# Mutating a minibinder against a Bartonella invasion associated locus B family protein

The starting design is a 66-residue minibinder that lays its first strand alongside a strand of its target, an invasion associated locus B family protein from Bartonella.

Target sequence: MMKRQNILMKIFFVFALLCKSESFANENSNIYTVQPPHLSIPKGEPGETRRIIMQFYHWTLICDETQKFKQGICNVTQTVHDHDDNTIFSWSLVATKNGQAIMLFRTLPNADINVPIRVFMEGVKKPILIDYTQCNETVCLAQSPVGPILSKQIEKDKKVRISYKIKEGKIFSFIVPFKGLRAALNSLQR

Starting binder: MMKVKMWIQDSNGIFVYLVLFELNDKDKAVKAEIFDLKKKKKIKEIEKEFDLSKLVMEFVREYFYK

Computed backbone of the complex, before any changes:
């Protein structure tokens, strides 16, 4: 009754499924796209505020300037969309009052905040874990300073893989490039 | 050589200027062309090495606050 070939095929399928871990290459390259952020209308009275938008490959620098030549607040932002063009993630670099750069992460509002955001770098075994700070009805937020490891990745125009989990159990995992970010950051503080 | 586009948007969300930059391998601007989007013409061309942050401040001052 039982064929040895059928038993080996079933064992082989189970072993292949057990060895099947998160695939970095094929699913992410075909499902997700990196796009510029959606632009809002600048805050302020008409004629008081001007917005400067610069596109560095997949990174967008946005600065708001006033007529009085105040130092503008700038951010450098990248957005990720799914195949249906829904925004599923964005991240920005923003300077704090003391001049340190902070990365801000924005996920879908149904993120499972008990599971940190993970940032994987090629050739680095441990991901960076980023804890959420808050959620509302439209977004979940997380933040992290830009450390020396990420700074080196940015300087070398590397790519990173970012993943986060939603409450339904789905994991979003996508590759985002740093190409252009170094030039964008250099345009801010020189 | 890297090419960078810069748009200037007014507080009504209207794009009023486009600047096309060329950057060298040290991320310094070496050329800029400035277009007036309402007049649909190039109004300035700059061919020198400069700091983008200084250029942005000079450009905003020259074309928005004069």
């Amino acid at each position: 009754m039982m064929k040895r070939q059928n038993i080996l095929m079933k064992i082989f399928f189970v072993f292949a499924l057990l060895c099947k871990s998160e695939s970095f290459a094929n699913e992410n390259s075909n499902i997700y796209t990196v796009q510029p952020p959606h632009l809002s209308i600048p805050k302020g009275e008409p004629g008081e505020t001007r917005r400067i938008i610069m596109q560095f490959y997949h990174w967008t620098l946005i600065c708001d300037e006033t007529q009085k030549f105040k130092q503008g607040i700038c951010n450098v932002t990248q957005t990720v969309h799914d195949h249906d063009d829904n925004t599923i993630f964005s991240w920005s670099l923003v300077a704090t009052k003391n001049g340190q750069a902070i990365m801000l992460f924005r996920t879908l509002p149904n993120a499972d905040i008990n599971v940190p955001i993970r940032v994987f770098m090629e050739g680095v075994k441990k991901p960076i874990l980023i804890d959420y700070t808050q959620c509302n009805e439209t977004v979940c937020l997380a933040q992290s300073p830009v450390g020396p490891i990420l700074s080196k990745q940015i300087e070398k125009d590397k790519k990173v893989r970012i993943s986060y989990k939603i409450k339904e159990g789905k994991i979003f995992s996508f590759i985002v490039p740093f190409k252009g970010l170094r030039a964008a950051l250099n345009s801010l503080q020189r | 050589m890297m090419k960078v586009k810069m748009w200037i948007q007014d507080s009504n969300g209207i794009f009023v200027y486009l600047v096309l930059f060329e950057l060298n391998d040290k991320d310094k601007a070496v050329k800029a062309e400035i277009f007036d989007l309402k007049k649909k013409k190039k109004i300035k061309e700059i061919e020198k090495e400069f700091d983008l942050s200084k250029l942005v401040m000079e450009f905003v001052r020259e074309y928005f606050y004069k």

Binder residues K5, W7 and Q9 form backbone hydrogen bonds with target Q55, I53 and R51. Nonpolar side chains from the binder's strands and helix cover target I52, M54 and F56, while binder D27 makes a salt bridge with target R182. All structures and effects on binding here are computed predictions, not measurements. Each mutant is built on and compared with the reference, the best design so far.

## F to L at position 64, Y to W at position 65

Should the binder carry these helix mutations, its affinity is predicted to rise, so this mutant becomes the reference. L64 keeps the contact with target R50. W65 gives up target F69 and hydrogen bonds to the T66 and Q67 backbone, but reaches E48, T49 and R50. Its broader ring may help, though neither mutation is tested alone.

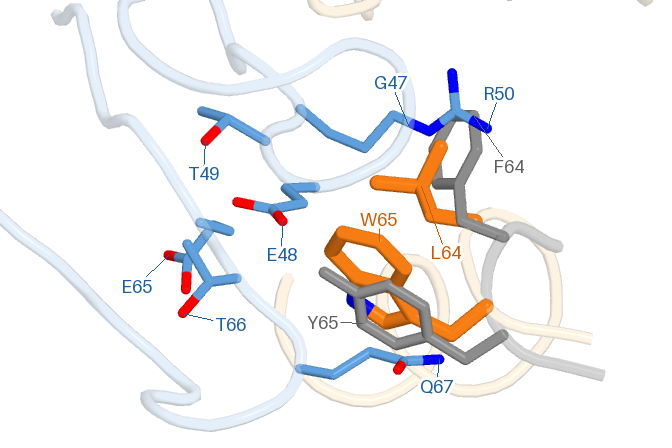
Y to W at position 65 and F to L at position 64 near target R50, T66 and Q67, with old side chains gray, new ones orange and target residues blue. Each close-up shows one of several predicted models, with close polar atoms joined by dashes; the text follows the consensus of the predictions, so the two can differ.

## M to F at position 6, S to M at position 11, W to Y at position 65

Modelled with the target, this mutant seems a far weaker binder, and it cannot be placed reliably. In the reference, M6 rests against target I52 and M54, and S11 hydrogen bonds to the target's E45–T49 stretch. Disturbing either, or removing W65, could be responsible.

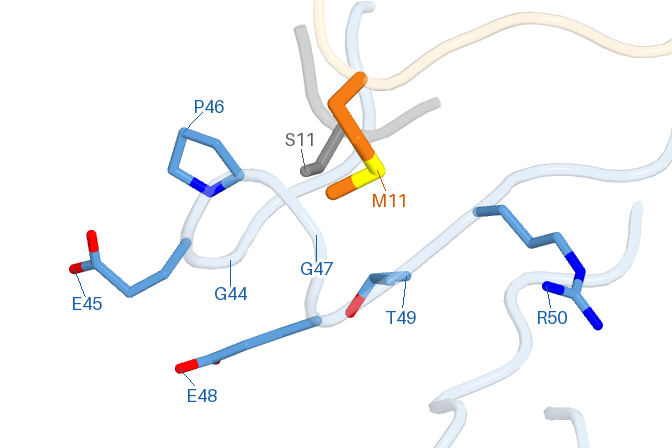
S to M at position 11 beside target E45, G47 and T49.

## N to T at position 12

The predicted affinity conferred by this loop mutation about equals that of the reference. N12 only grazes target I41 and P46, and threonine's closer contact with P46 apparently adds little. N12 stays.

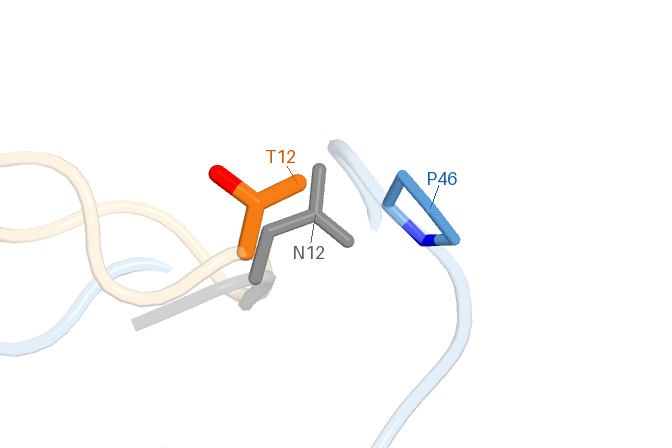
N to T at position 12 beside target P46.

## D to N at position 27, L to I at position 52

With these mutations, the binder is expected to bind less avidly. Neutral N27 loses the salt bridge to target R182 and the hydrogen bond to N186. In the binder's helix, isoleucine no longer reaches target F56. Either change could explain the decline.

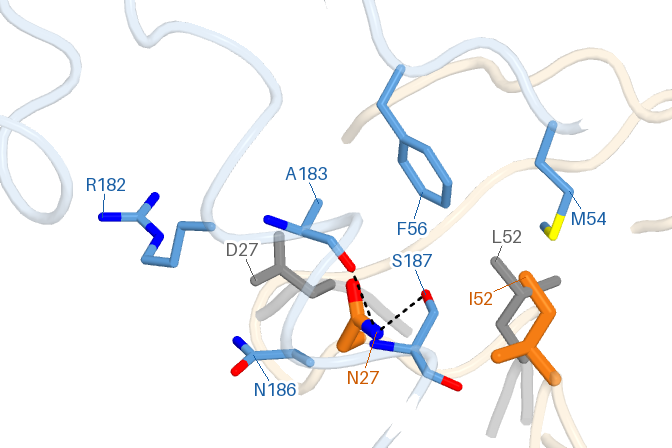
L to I at position 52 and D to N at position 27 near target F56, R182 and N186.

## S to P at position 11, F to H at position 15, L to Y at position 64

If the binder takes on these mutations, its predicted engagement is impaired. Proline, lacking both a hydroxyl and a backbone NH, loses serine's hydrogen bonds to target E45, G47 and T49. H15 only brushes target I53, where phenylalanine sits snugly, while Y64 still meets target R50. The loop changes look the likelier cause.

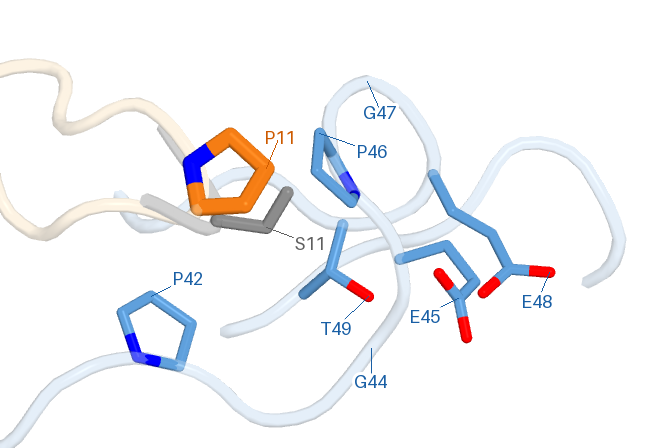
S to P at position 11 beside target P46 and G47.

## K to P at position 5

Should the binder carry this proline, its computed affinity rises, giving a new reference. Proline often disrupts strands, but here the backbone hydrogen bond with target Q55 survives and the ring settles against that residue. Added contact and a stiffer backbone may both contribute.

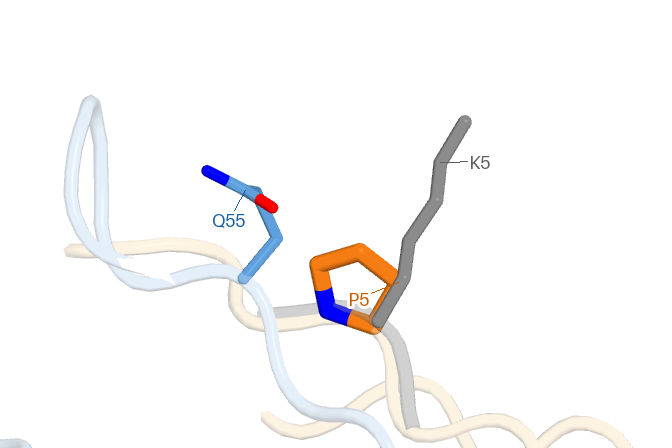
K to P at position 5 beside target Q55.

## Q to A at position 9

The alanine mutant, modelled in the complex, appears to be a weaker binder. Its backbone hydrogen bond with target R51 remains, so local contacts do not explain the result. Farther away, the binder's helix loses contacts with target R50, M54 and T66.

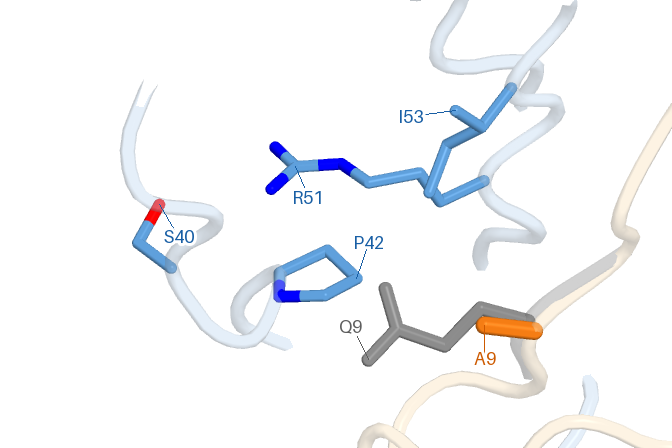
Q to A at position 9 near target R51 and I53.

## M to W at position 6

The predicted affinity with tryptophan here trails far behind that of the reference, and no dependable bound arrangement emerges. Flexible methionine fits against target I52 and M54 in the middle of the paired strands, where a large, rigid ring probably has no room.

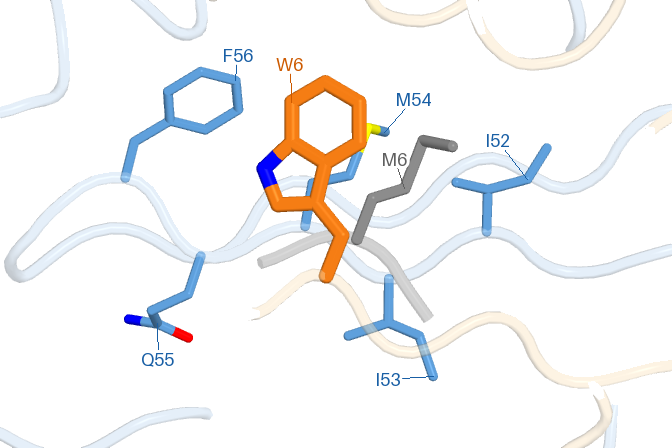
M to W at position 6 beside target I52 and M54.

## M to L at position 2

With leucine near the start of its first strand, the modelled binder may well bind less avidly. M2 lies against both target F56 and Y57, whereas L2 meets only Y57. The longer, unbranched methionine seems better able to span both rings.

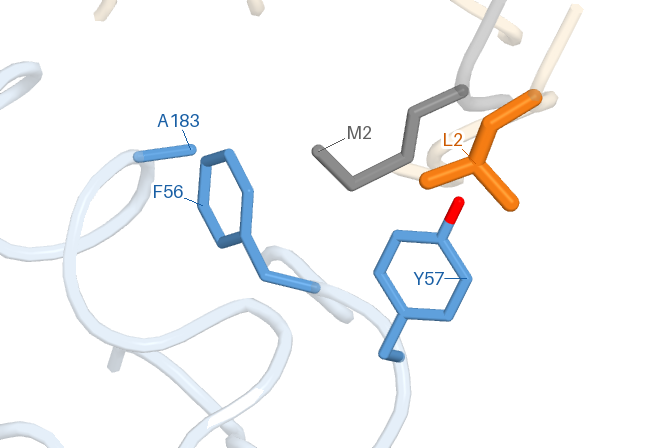
M to L at position 2 near target F56 and Y57.

## M to A at position 2, S to T at position 11

If the binder adopts this pair, its predicted engagement is severely impaired, and its placement becomes uncertain. Alanine is probably too short for target F56 and Y57, and threonine's extra methyl may crowd the target loop around G47. The effects cannot be separated.

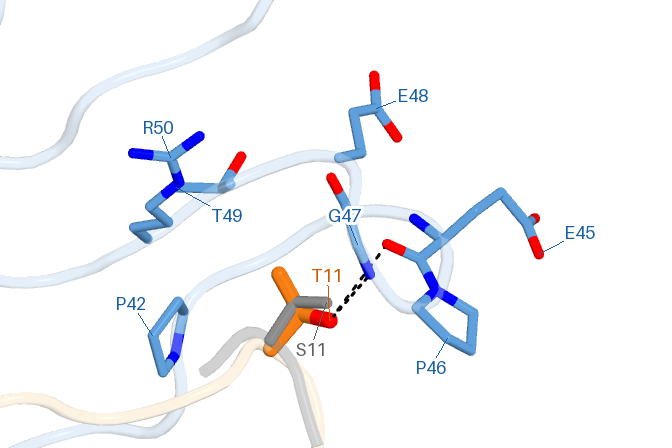
S to T at position 11 near target P46, G47 and T49.

## L to F at position 52

Should the binder carry this phenylalanine, its affinity is expected to hold about steady. The ring touches the same target residues as leucine, M54, F56 and S187, suggesting that this site tolerates bulk without rewarding it. L52 stays.

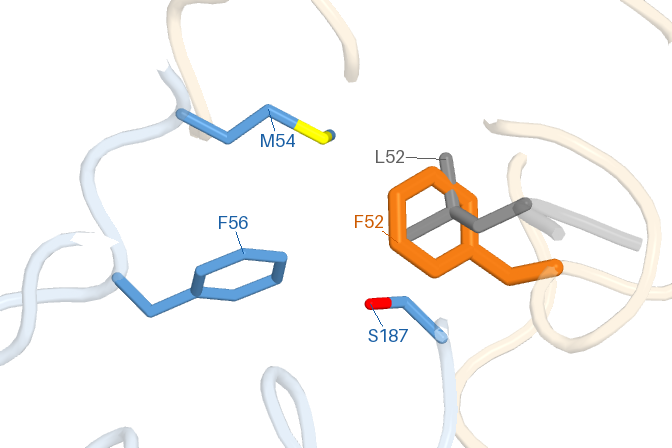
L to F at position 52 beside target M54, F56 and S187.

## M to R at position 57

Modelled with the target, this helix mutant is seemingly a stronger binder, and it becomes the reference. The contacts offer no clear reason: M57 skims target E65, while R57 sits near target R190, a like charge. Other helix contacts shift, with binder L52 moving from target M54 to A183 and N186, and binder L55 taking up M54.

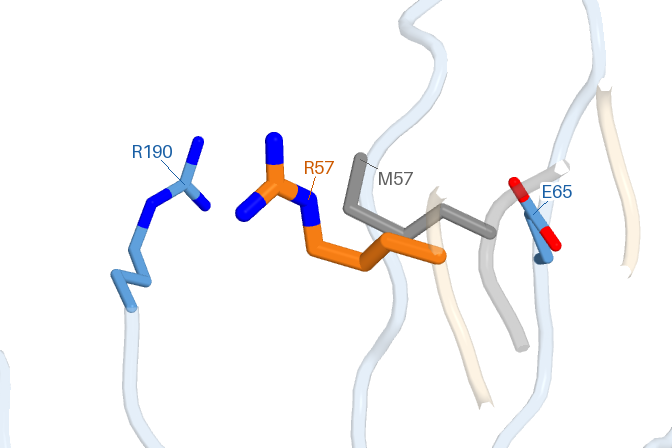
M to R at position 57 near target E65 and R190.

## M to E at position 2, V to T at position 4

The computed affinity conferred by this pair falls far below that of the reference. E2 scarcely reaches target Y57, and T4 keeps target F56 but loses M54. Both mutations bring polar groups to a hydrophobic patch, where shedding their water is probably costly.

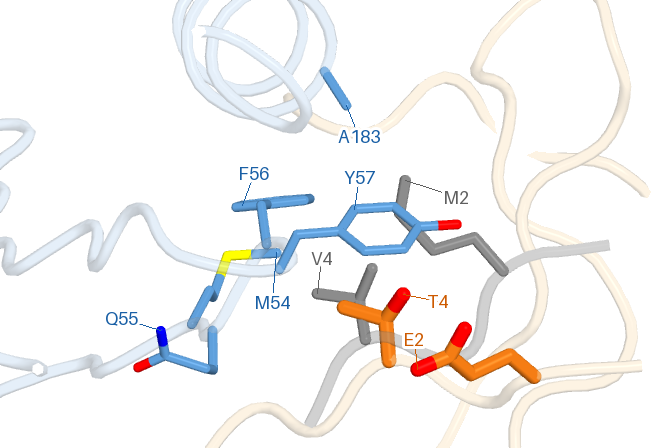
V to T at position 4 and M to E at position 2 near target M54, F56 and Y57.

## K to E at position 3, S to G at position 53

With these mutations, the binder is predicted to bind more avidly, and both enter the reference. E3 only grazes target Q55, and G53 loses serine's backbone hydrogen bond with target N186, so neither directly explains the gain. Binder P5 and W7 do pick up contacts in the target's N-terminal segment.

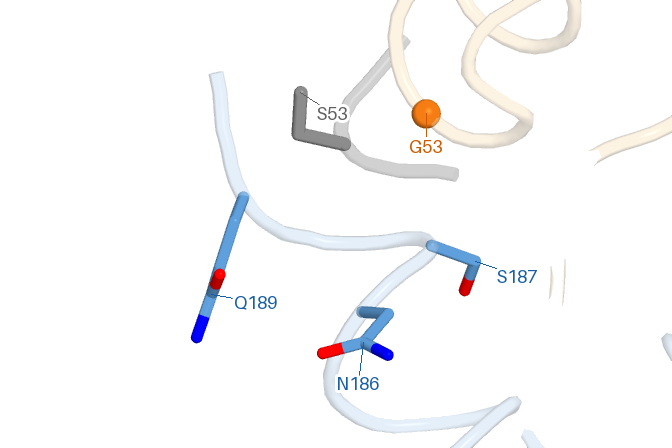
S to G at position 53 near target N186, S187 and Q189, with the old binder laid onto the new pose.

## I to L at position 8, F to N at position 50, K to Q at position 66

If the binder takes on these mutations, its predicted engagement is enhanced, making this the reference. L8 nestles against target I52, which I8 misses in the preceding reference. Binder loop residues N50 and Q66 make no lasting target contact. That makes L8 a plausible contributor, although it is not tested alone.

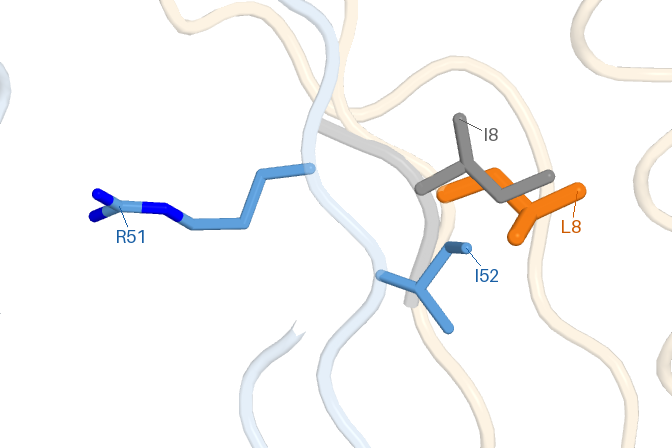
I to L at position 8 beside target R51 and I52.

## M to L at position 6, D to S at position 27

Should the binder carry this pair, its computed affinity falls. L6 still meets target I52 and M54, but S27 loses the salt bridge to target R182 and the hydrogen bond to N186. This echoes the N27 mutant and suggests that the charge matters, though both results involve a second mutation.

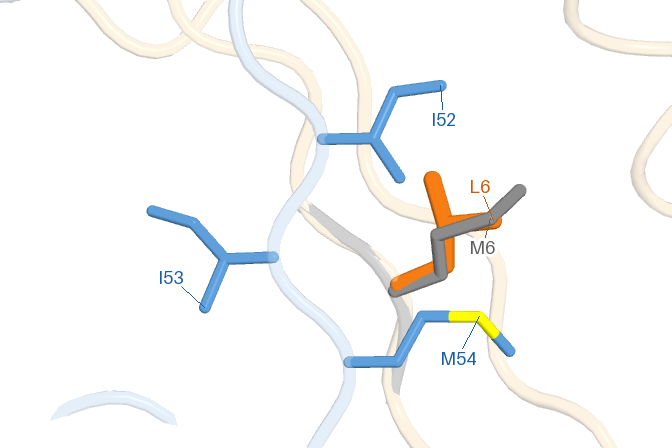
M to L at position 6 near target I52 and M54, with the old binder laid onto the new pose.

## The resulting design

The best design carries E3, P5, L8, N50, G53, R57, L64, W65 and Q66. It is predicted to bind far better than the start, with a confidently modelled interface.

Final binder: MMEVPMWLQDSNGIFVYLVLFELNDKDKAVKAEIFDLKKKKKIKEIEKENDLGKLVREFVREYLWQ

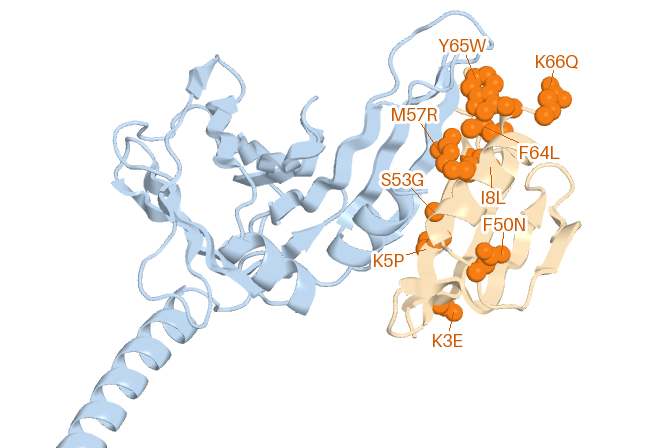
The whole final complex, with the target pale blue, the binder pale orange and side chains that differ from the start as orange spheres.

## What this target wants from a binder

The predictions favor a strand that pairs with target R51, I53 and Q55 through binder positions 9, 7 and 5, with glutamine preferred to alanine at 9 and proline to lysine at 5. The target's I52, M54, F56 and Y57 call for nonpolar cover, supplied by binder M2, V4, M6, L8 and F21, along with L52, V56 and V60 in the helix.

Around that core, the favored binder has aspartate at 27 for target R182 and N186, serine at 11 for the target's G47 loop, and leucine at 64 with tryptophan at 65 near target R50. Support for these comes from combined mutations and is less certain.

The predictions argue against a bulky ring at binder position 6 and a shorter side chain at 2. More tentatively, they discourage polar residues at 2 and 4, replacing S11, and removing the negative charge at 27.